# Antibody substitutions against a helical face of Emticicia RidA

A tryptophan, the only one in the target sequence, marked this site on the enamine deaminase RidA from Emticicia. It belonged to a mostly helical surface of charged, polar and hydrophobic residues.

Target sequence: MITVQVSGSLQPAGHYAHAVVSNGLVFTSGILPIKIKTSEKLPVESGIEEQAAVVFDNLKQILAEAGSDATKVVKTTVYITDGNHWGVVNQLYATFFGNHKPARSIIPVKELHFGYQIELEAVAEL

Starting antibody Fv: VH: QVQLVQSGAEVKKPGSSVKVSCKASGGSFKFAVMSWVRQAPGQGLEYLGYIHAQLDAENYNEKFKGRVTITADKSTSTAYMELSSLRSEDTAVYYCARTRYSNGKDGPYENVWGQGTMVTVSS VL: DVVMTQSPLSLPVTLGQPASISCRSSQSLLQYGGNTFLNWFQQRPGQSPRRLIYKVSNRDSGVPDRFSGSGSGTDFTLKISRVEAEDVGVYYCMQSFEFPHTFGQGTKLEIK

In silico complex, binder last:
Amino acid sequence: MITVQVSGSLQPAGHYAHAVVSNGLVFTSGILPIKIKTSEKLPVESGIEEQAAVVFDNLKQILAEAGSDATKVVKTTVYITDGNHWGVVNQLYATFFGNHKPARSIIPVKELHFGYQIELEAVAEL
Amino acid sequence: QVQLVQSGAEVKKPGSSVKVSCKASGGSFKFAVMSWVRQAPGQGLEYLGYIHAQLDAENYNEKFKGRVTITADKSTSTAYMELSSLRSEDTAVYYCARTRYSNGKDGPYENVWGQGTMVTVSS
Amino acid sequence: DVVMTQSPLSLPVTLGQPASISCRSSQSLLQYGGNTFLNWFQQRPGQSPRRLIYKVSNRDSGVPDRFSGSGSGTDFTLKISRVEAEDVGVYYCMQSFEFPHTFGQGTKLEIK
Repeated sequence: MITVQVSGSLQPAGHYAHAVVSNGLVFTSGILPIKIKTSEKLPVESGIEEQAAVVFDNLKQILAEAGSDATKVVKTTVYITDGNHWGVVNQLYATFFGNHKPARSIIPVKELHFGYQIELEAVAEL
Repeated sequence: QVQLVQSGAEVKKPGSSVKVSCKASGGSFKFAVMSWVRQAPGQGLEYLGYIHAQLDAENYNEKFKGRVTITADKSTSTAYMELSSLRSEDTAVYYCARTRYSNGKDGPYENVWGQGTMVTVSS
Repeated sequence: DVVMTQSPLSLPVTLGQPASISCRSSQSLLQYGGNTFLNWFQQRPGQSPRRLIYKVSNRDSGVPDRFSGSGSGTDFTLKISRVEAEDVGVYYCMQSFEFPHTFGQGTKLEIK
């Protein structure tokens, strides 16, 4: 089992890794709209488009650090705090993955940490 | 108010390439999907592909895969479409379009089109 | 690819009368979660396309309320309650459910 931290990033503030690699699979932690290299938090009043873009950019960096990429993602779970954001999130998701279609859940939740509107976790192959 | 201004009309020989530019002004390039659509004379609309510059994500209609390349320059807010190995049936008006799906305030999706670029392929 | 089929392809209409354009998709455009990604575009003579309707029935900013969209699944309709002279042009339905996005053949609306 190998823990993954994006090169040049700060240590996570909590008890978690960016991802764990085990048995040929990459398991990411929950990814929030906090820039993974700098730990810069987006203002919570940032729109869902900007928050989702940071989340997907973080996913891309974590996968690359683990030796994987977006085409190898097998499962995603996307948490949103507002059901009206489903369409925006789906559109950005489809744009990010292109023709690749991971198994996916989009789950409405009450709150996310820091008041963010989106969080994502993924499982990918190596 | 976002405006898309495309490069001028071009006349090309079969087998050559064309590169059409699409400059965005008056709005953010950062969160937009820039798409390319063409229309042969007297005919309907055909989707070529898109790019999202912020996500470094692009996709191409399989019909044109291998001949079309879509790129973006964030510093100039300009998208480009290059079509290679031109044939007479590639004669068309080529449109760029900008789509932004925003929910930061309650409001509709944005969809804006350039003026079109006529590309004529003749021997 | 999802095939979009429009009818009629030619639509002569008397000024002030209603007009109706049908669009059928080769597969359901209903996404899990309830959204349906069917759009309507207008192309006036000599102009670029302009989106009128997104997600079946939502009018874009600045689109007159005489335009309305309806439908579900595979069958969709654009209606103009009272046709005006500026409505002359070609109307396209377009699915944005699956890549590549695809357009119907177009419906040419003319004033009789």

All structures and outcomes here were computed rather than measured, so real binding may differ. Numbering is sequential along each chain; antibody residues are labelled heavy or light, and all others are the target's.

## Design 1: heavy V33S

Heavy V33S appeared beneficial to predicted binding and became the running best. The starting antibody could not be placed reliably, whereas this one docked with the CDR-H1 serine just grazing T95. So faint a contact explained little, though a smaller side chain may have let nearby loops settle.

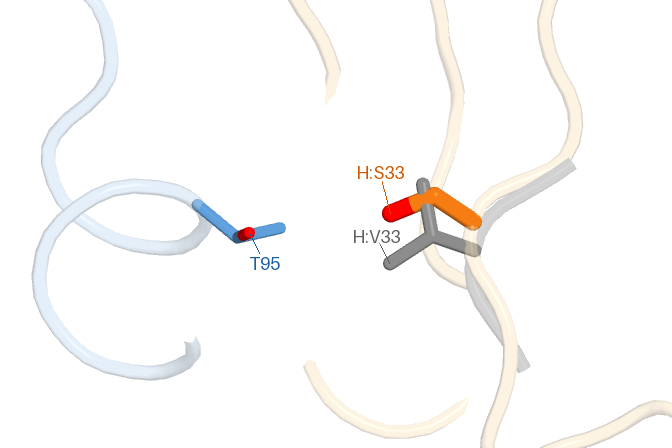
Heavy V33S beside target T95, with the old side chain gray, the new one orange and target residues blue. Throughout, dashed lines are the polar contacts of just the one model drawn; the description keeps to bonds found in a majority of the models.

## Design 2: heavy Y101D

The heavy Y101D variant was expected to bind far more weakly than the running best. The CDR-H3 tyrosine had rested against V88 and Q91, and with aspartate no dependable pose emerged. A short, charged side chain probably could not replace the ring on this uncharged patch.

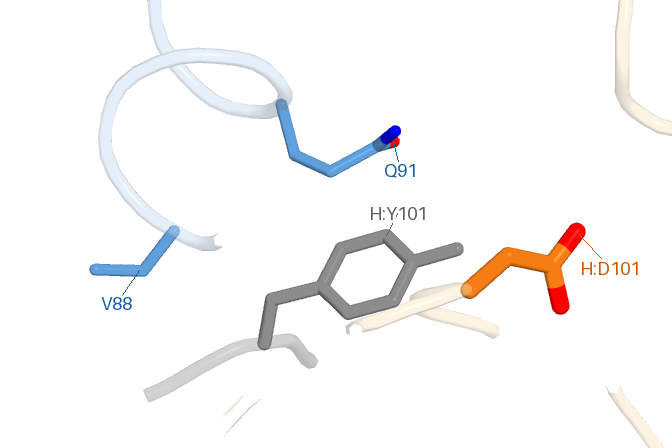
Heavy Y101D laid onto the earlier pose, with target V88 and Q91.

## Design 3: heavy D56L

On a quick pass, heavy D56L seemed to hurt modelled binding badly. The CDR-H2 aspartate had held K60 through a salt bridge and a backbone hydrogen bond. Leucine offered no counter-charge, a likely reason the docking became uncertain.

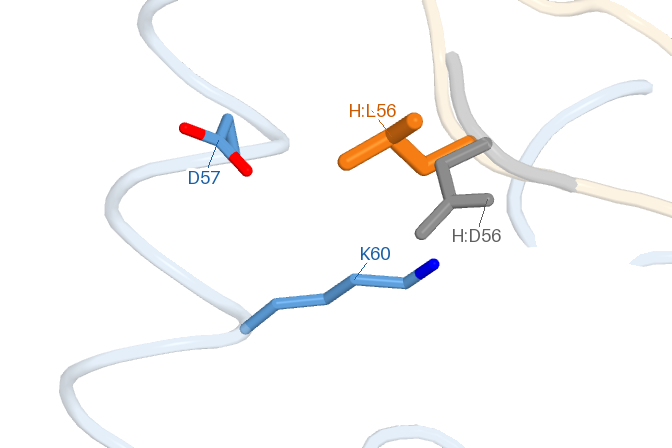
Heavy D56L with target D57 and K60.

## Design 4: heavy L55I

Per the prediction, heavy L55I appeared to compromise binding severely. The CDR-H2 leucine had nestled among A53, F56, L92 and T95, while the isoleucine variant found no convincing placement. Both are hydrophobic and equal in size, so branching nearer the backbone presumably spoiled the fit.

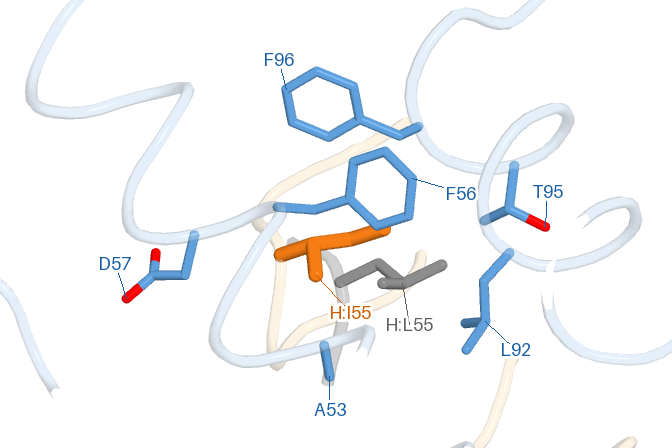
Heavy L55I among target A53, F56, D57, L92, T95 and F96.

## Design 5: heavy D56Y

Heavy D56Y appeared highly detrimental to predicted binding. Like leucine, tyrosine removed the charge that paired with K60 and left the pose unresolved. Together, the two substitutions suggested that this position needed a small acid rather than neutral bulk.

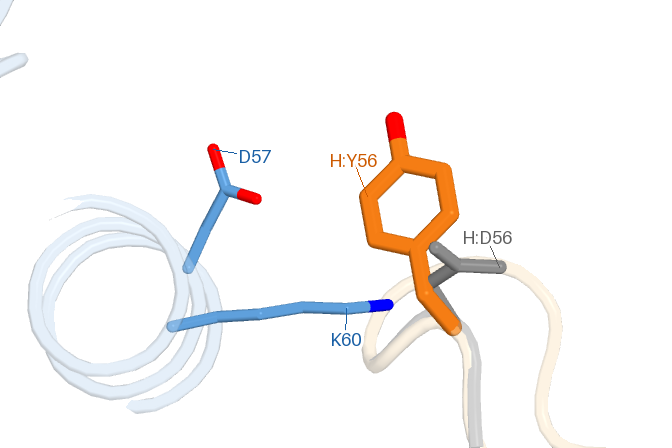
Heavy D56Y with target D57 and K60.

## Design 6: heavy Q54L

The heavy Q54L variant was expected to bind more tightly than the running best, and it was carried forward. Glutamine had leaned on A53 alone; leucine reached D57 too, one helical turn along, perhaps covering that surface better.

The pose also shifted. Heavy F31 moved from E49 to A53, heavy L55 traded L92 and T95 for D57, and heavy K30 approached the similarly charged K35. Any benefit therefore belonged to the whole rearrangement.

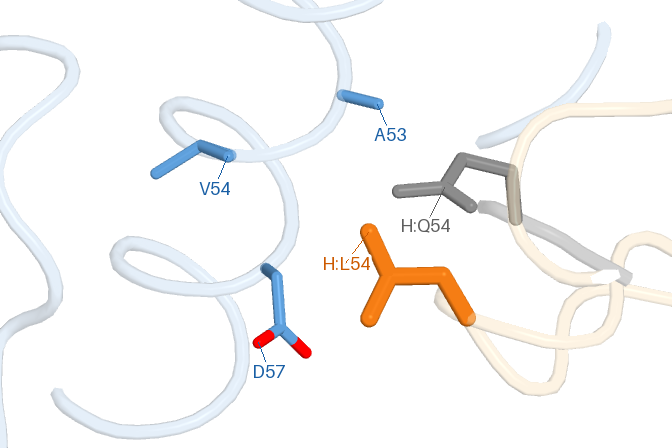
Heavy Q54L with target A53, V54 and D57.

## Design 7: heavy S102Y/light F37Q

At a glance, heavy S102Y/light F37Q seemed binding-neutral in the model and was not kept. The CDR-H3 tyrosine preserved serine's backbone hydrogen bond to E49 and its V88 contact, and added I48. In CDR-L1, glutamine only brushed Q91, where phenylalanine had packed, and light Q31 lost its hydrogen bond to N90. Gains and losses may have cancelled.

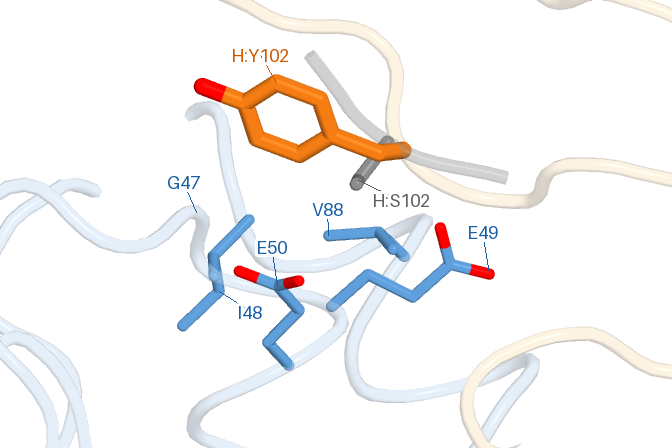
Heavy S102Y with target G47, I48, E49, E50 and V88.

## Design 8: heavy R100N/G104H

Per the model, heavy R100N/G104H appeared to compromise binding. The CDR-H3 arginine had formed salt bridges with E49 and E50, whereas asparagine hardly reached E49. Histidine merely exchanged glycine's glancing contacts with G47 and E50 for one with I48, and heavy A57 came off F96. Lost charge pairing was a plausible cause, but this design alone could not separate the substitutions.

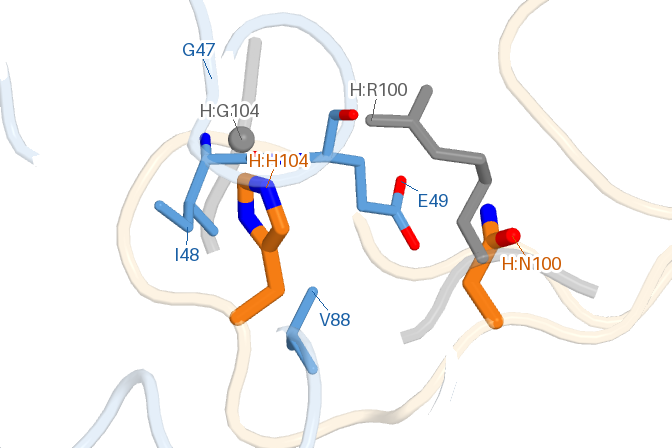
Heavy R100N/G104H, with the old binder laid onto the new pose, near target G47, I48, E49 and V88.

## Design 9: heavy Y50W/R100H

Heavy Y50W/R100H appeared strongly detrimental to computed binding. Tryptophan still lay against T95 but lost tyrosine's hydrogen bond to that residue's backbone, while histidine kept neither salt bridge nor any lasting contact.

In the shifted pose, heavy A57 moved from F96 to T95 and heavy D106 met H85. Heavy F31 left A53, and heavy N59 lost its hydrogen bond to N99. Each substitution removed a polar interaction, so neither could take all the blame.

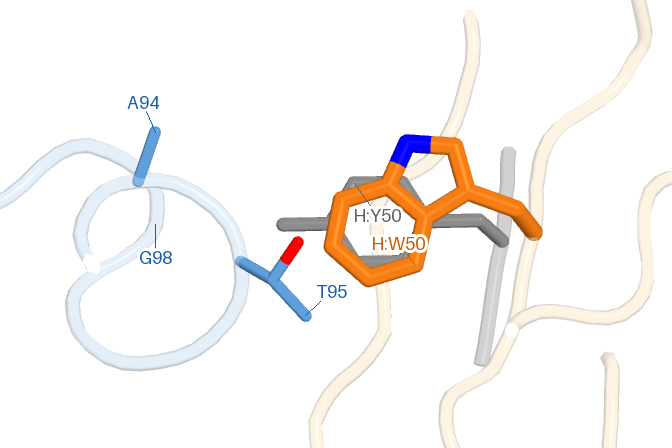
Heavy Y50W with target A94, T95 and G98.

## Design 10: heavy R100N

The heavy R100N variant was expected to bind more weakly than the running best. Asparagine made no stable contact in place of the bridges to E49 and E50, and heavy A57 again left F96. Replacing the arginine was thus costly by itself, probably because the glutamates favored a long, positive partner.

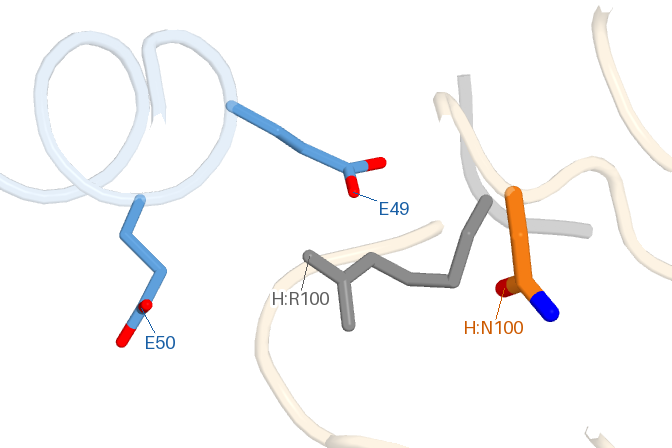
Heavy R100N with target E49 and E50.

## Design 11: heavy R100G

On a quick look, heavy R100G seemed to hurt predicted binding. Glycine gave up the salt bridges and only skimmed Q91. Heavy S102 lost its backbone bond to E49, light F37 left Q91, and heavy A57 slid from F96 to T95. Missing charge pairing was again the likely thread.

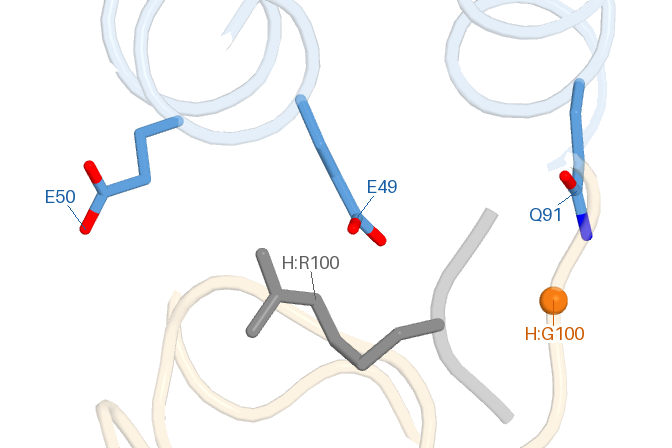
Heavy R100G with target E49, E50 and Q91.

## Design 12: heavy S102R

Per the calculation, heavy S102R appeared neutral, and the running best stood. Arginine gave up serine's contacts with E49 and V88 without finding a steady partner, though a new hydrogen bond from heavy Y101 to Q91 may have compensated. Simply adding positive charge near the glutamates brought no evident benefit.

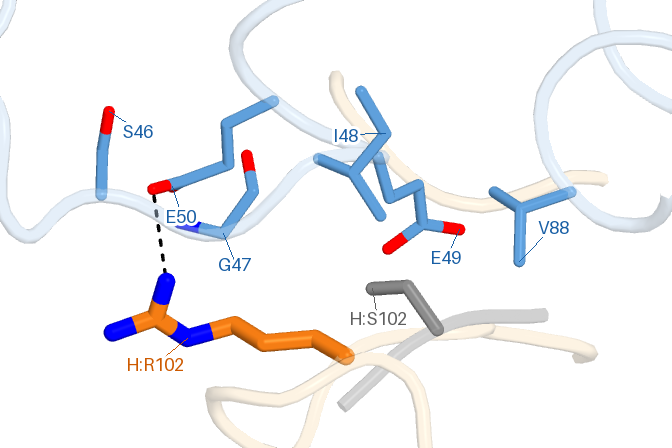
Heavy S102R with target S46 through E50 and V88.

## Design 13: heavy H52N

Heavy H52N appeared very detrimental to modelled binding. Both CDR-H2 side chains sat against T95, so the local contact did not explain the drop. The pose moved, however: heavy L55 returned to L92 and T95, heavy L54 swapped D57 for E49, heavy F31 left A53, and heavy K30 withdrew from K35. The histidine ring may have helped set the docking angle.

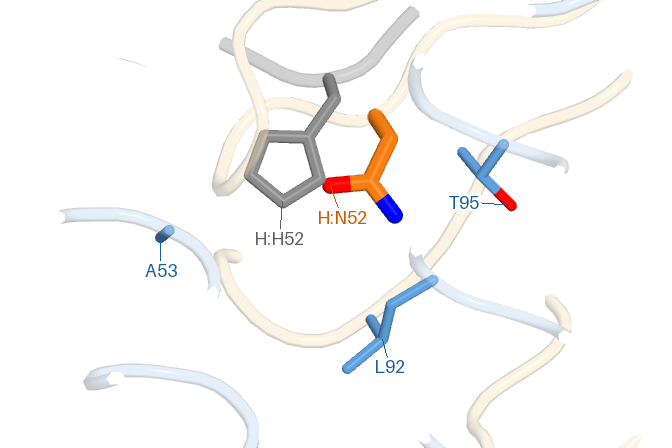
Heavy H52N with target A53, L92 and T95.

## Design 14: heavy L54T

Compared with the running best, heavy L54T was expected to bind more weakly. Threonine scarcely met A53 and missed D57, both of which leucine had covered. The pose partly reverted, with heavy F31 back on E49, heavy L55 on T95 and heavy D56 regaining its backbone bond to K60. Leucine had now outranked glutamine and threonine, suggesting a need for nonpolar reach.

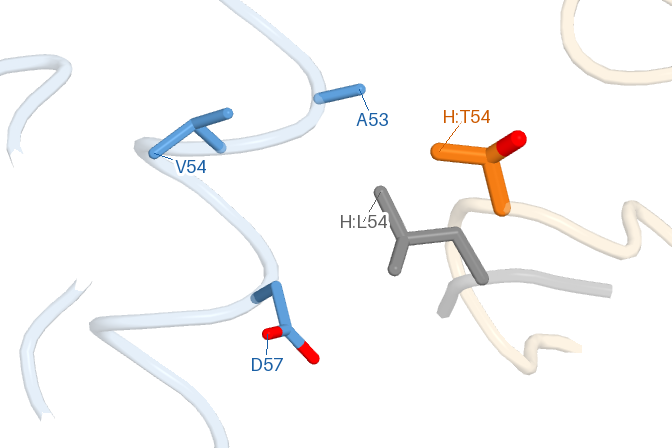
Heavy L54T with target A53, V54 and D57.

## Design 15: heavy G104D

In brief, heavy G104D seemed to hurt computed binding. Glycine had sat just within reach of G47 and E50; aspartate held no consistent contact, and heavy S102 lost its backbone bond to E49. Repulsion from the glutamates or reduced CDR-H3 flexibility could have been responsible.

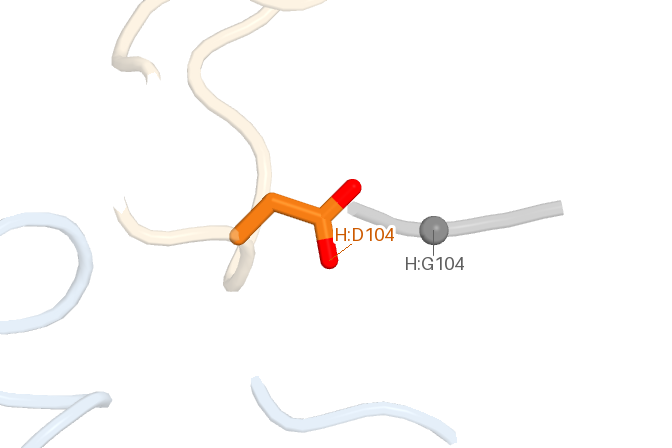
Heavy G104D, with the old binder laid onto the new pose and no target residue near enough to draw.

## Design 16: light Q31D/Y32D

Per the prediction, light Q31D/Y32D appeared to boost binding, and it became the running best. Both original CDR-L1 residues had rested on W86. Light D31 gave up that contact but kept the hydrogen bond to N90. Light D32 stayed against W86, added hydrogen bonds to W86 and N90, and formed a salt bridge with R104. This polar network plausibly explained the gain, although neither substitution was tested alone.

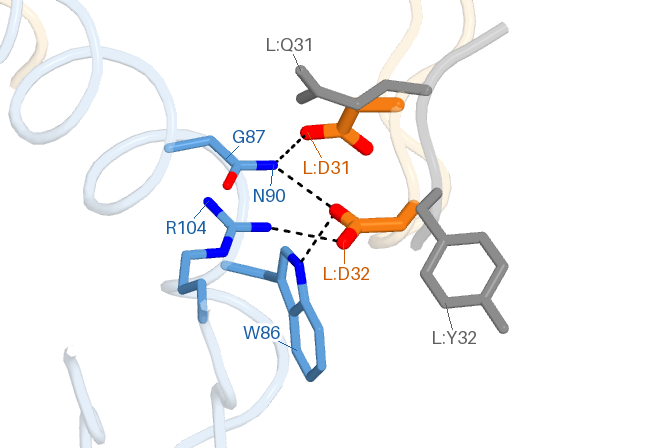
Light Q31D/Y32D with target W86, G87, N90 and R104.

## Design 17: light F37Y

Light F37Y appeared inconsequential for predicted binding and was not adopted. Phenylalanine had covered G87 and Q91, while tyrosine retained Q91 only. The added hydroxyl apparently found nothing useful to do.

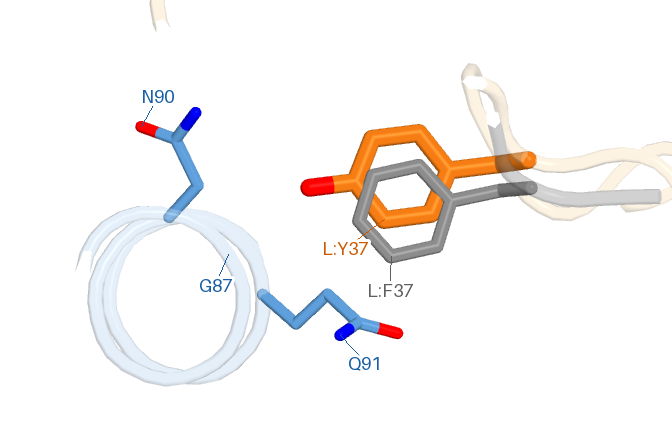
Light F37Y with target G87, N90 and Q91.

## Heavy V33S/Q54L with light Q31D/Y32D

Design 16 was the best overall, with a confidently modelled interface and far better predicted binding than the start.

Its sequence: VH: QVQLVQSGAEVKKPGSSVKVSCKASGGSFKFASMSWVRQAPGQGLEYLGYIHALLDAENYNEKFKGRVTITADKSTSTAYMELSSLRSEDTAVYYCARTRYSNGKDGPYENVWGQGTMVTVSS VL: DVVMTQSPLSLPVTLGQPASISCRSSQSLLDDGGNTFLNWFQQRPGQSPRRLIYKVSNRDSGVPDRFSGSGSGTDFTLKISRVEAEDVGVYYCMQSFEFPHTFGQGTKLEIK

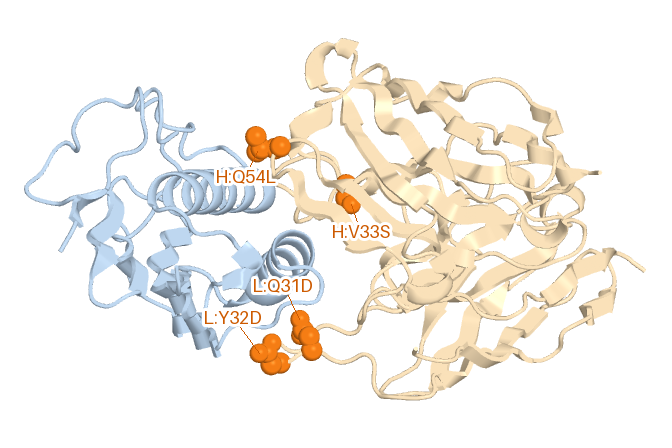
The whole final complex, target pale blue and binder pale orange, with side chains that differ from the start as orange spheres.

## What this target wanted

The predictions favored a hydrophobic centre flanked by matched charges. In the centre, heavy L54 and L55 covered A53, F56, D57 and F96, the rings of heavy Y50 and H52 met T95, and heavy Y101 lay across E49, Q91 and L92. Around them, the preferred partners were an arginine at heavy 100 for E49 and E50, an aspartate at heavy 56 for K60, and the aspartate pair at light 31 and 32 for W86, N90 and R104. Serine was preferred to valine at heavy 33, while heavy 102 and light 37 tolerated the changes tried.

The predictions argued against removing those salt bridges, replacing the rings at heavy 52 or 101 with small polar groups, putting an acid at heavy 104, or using beta-branched residues in place of the CDR-H2 leucines.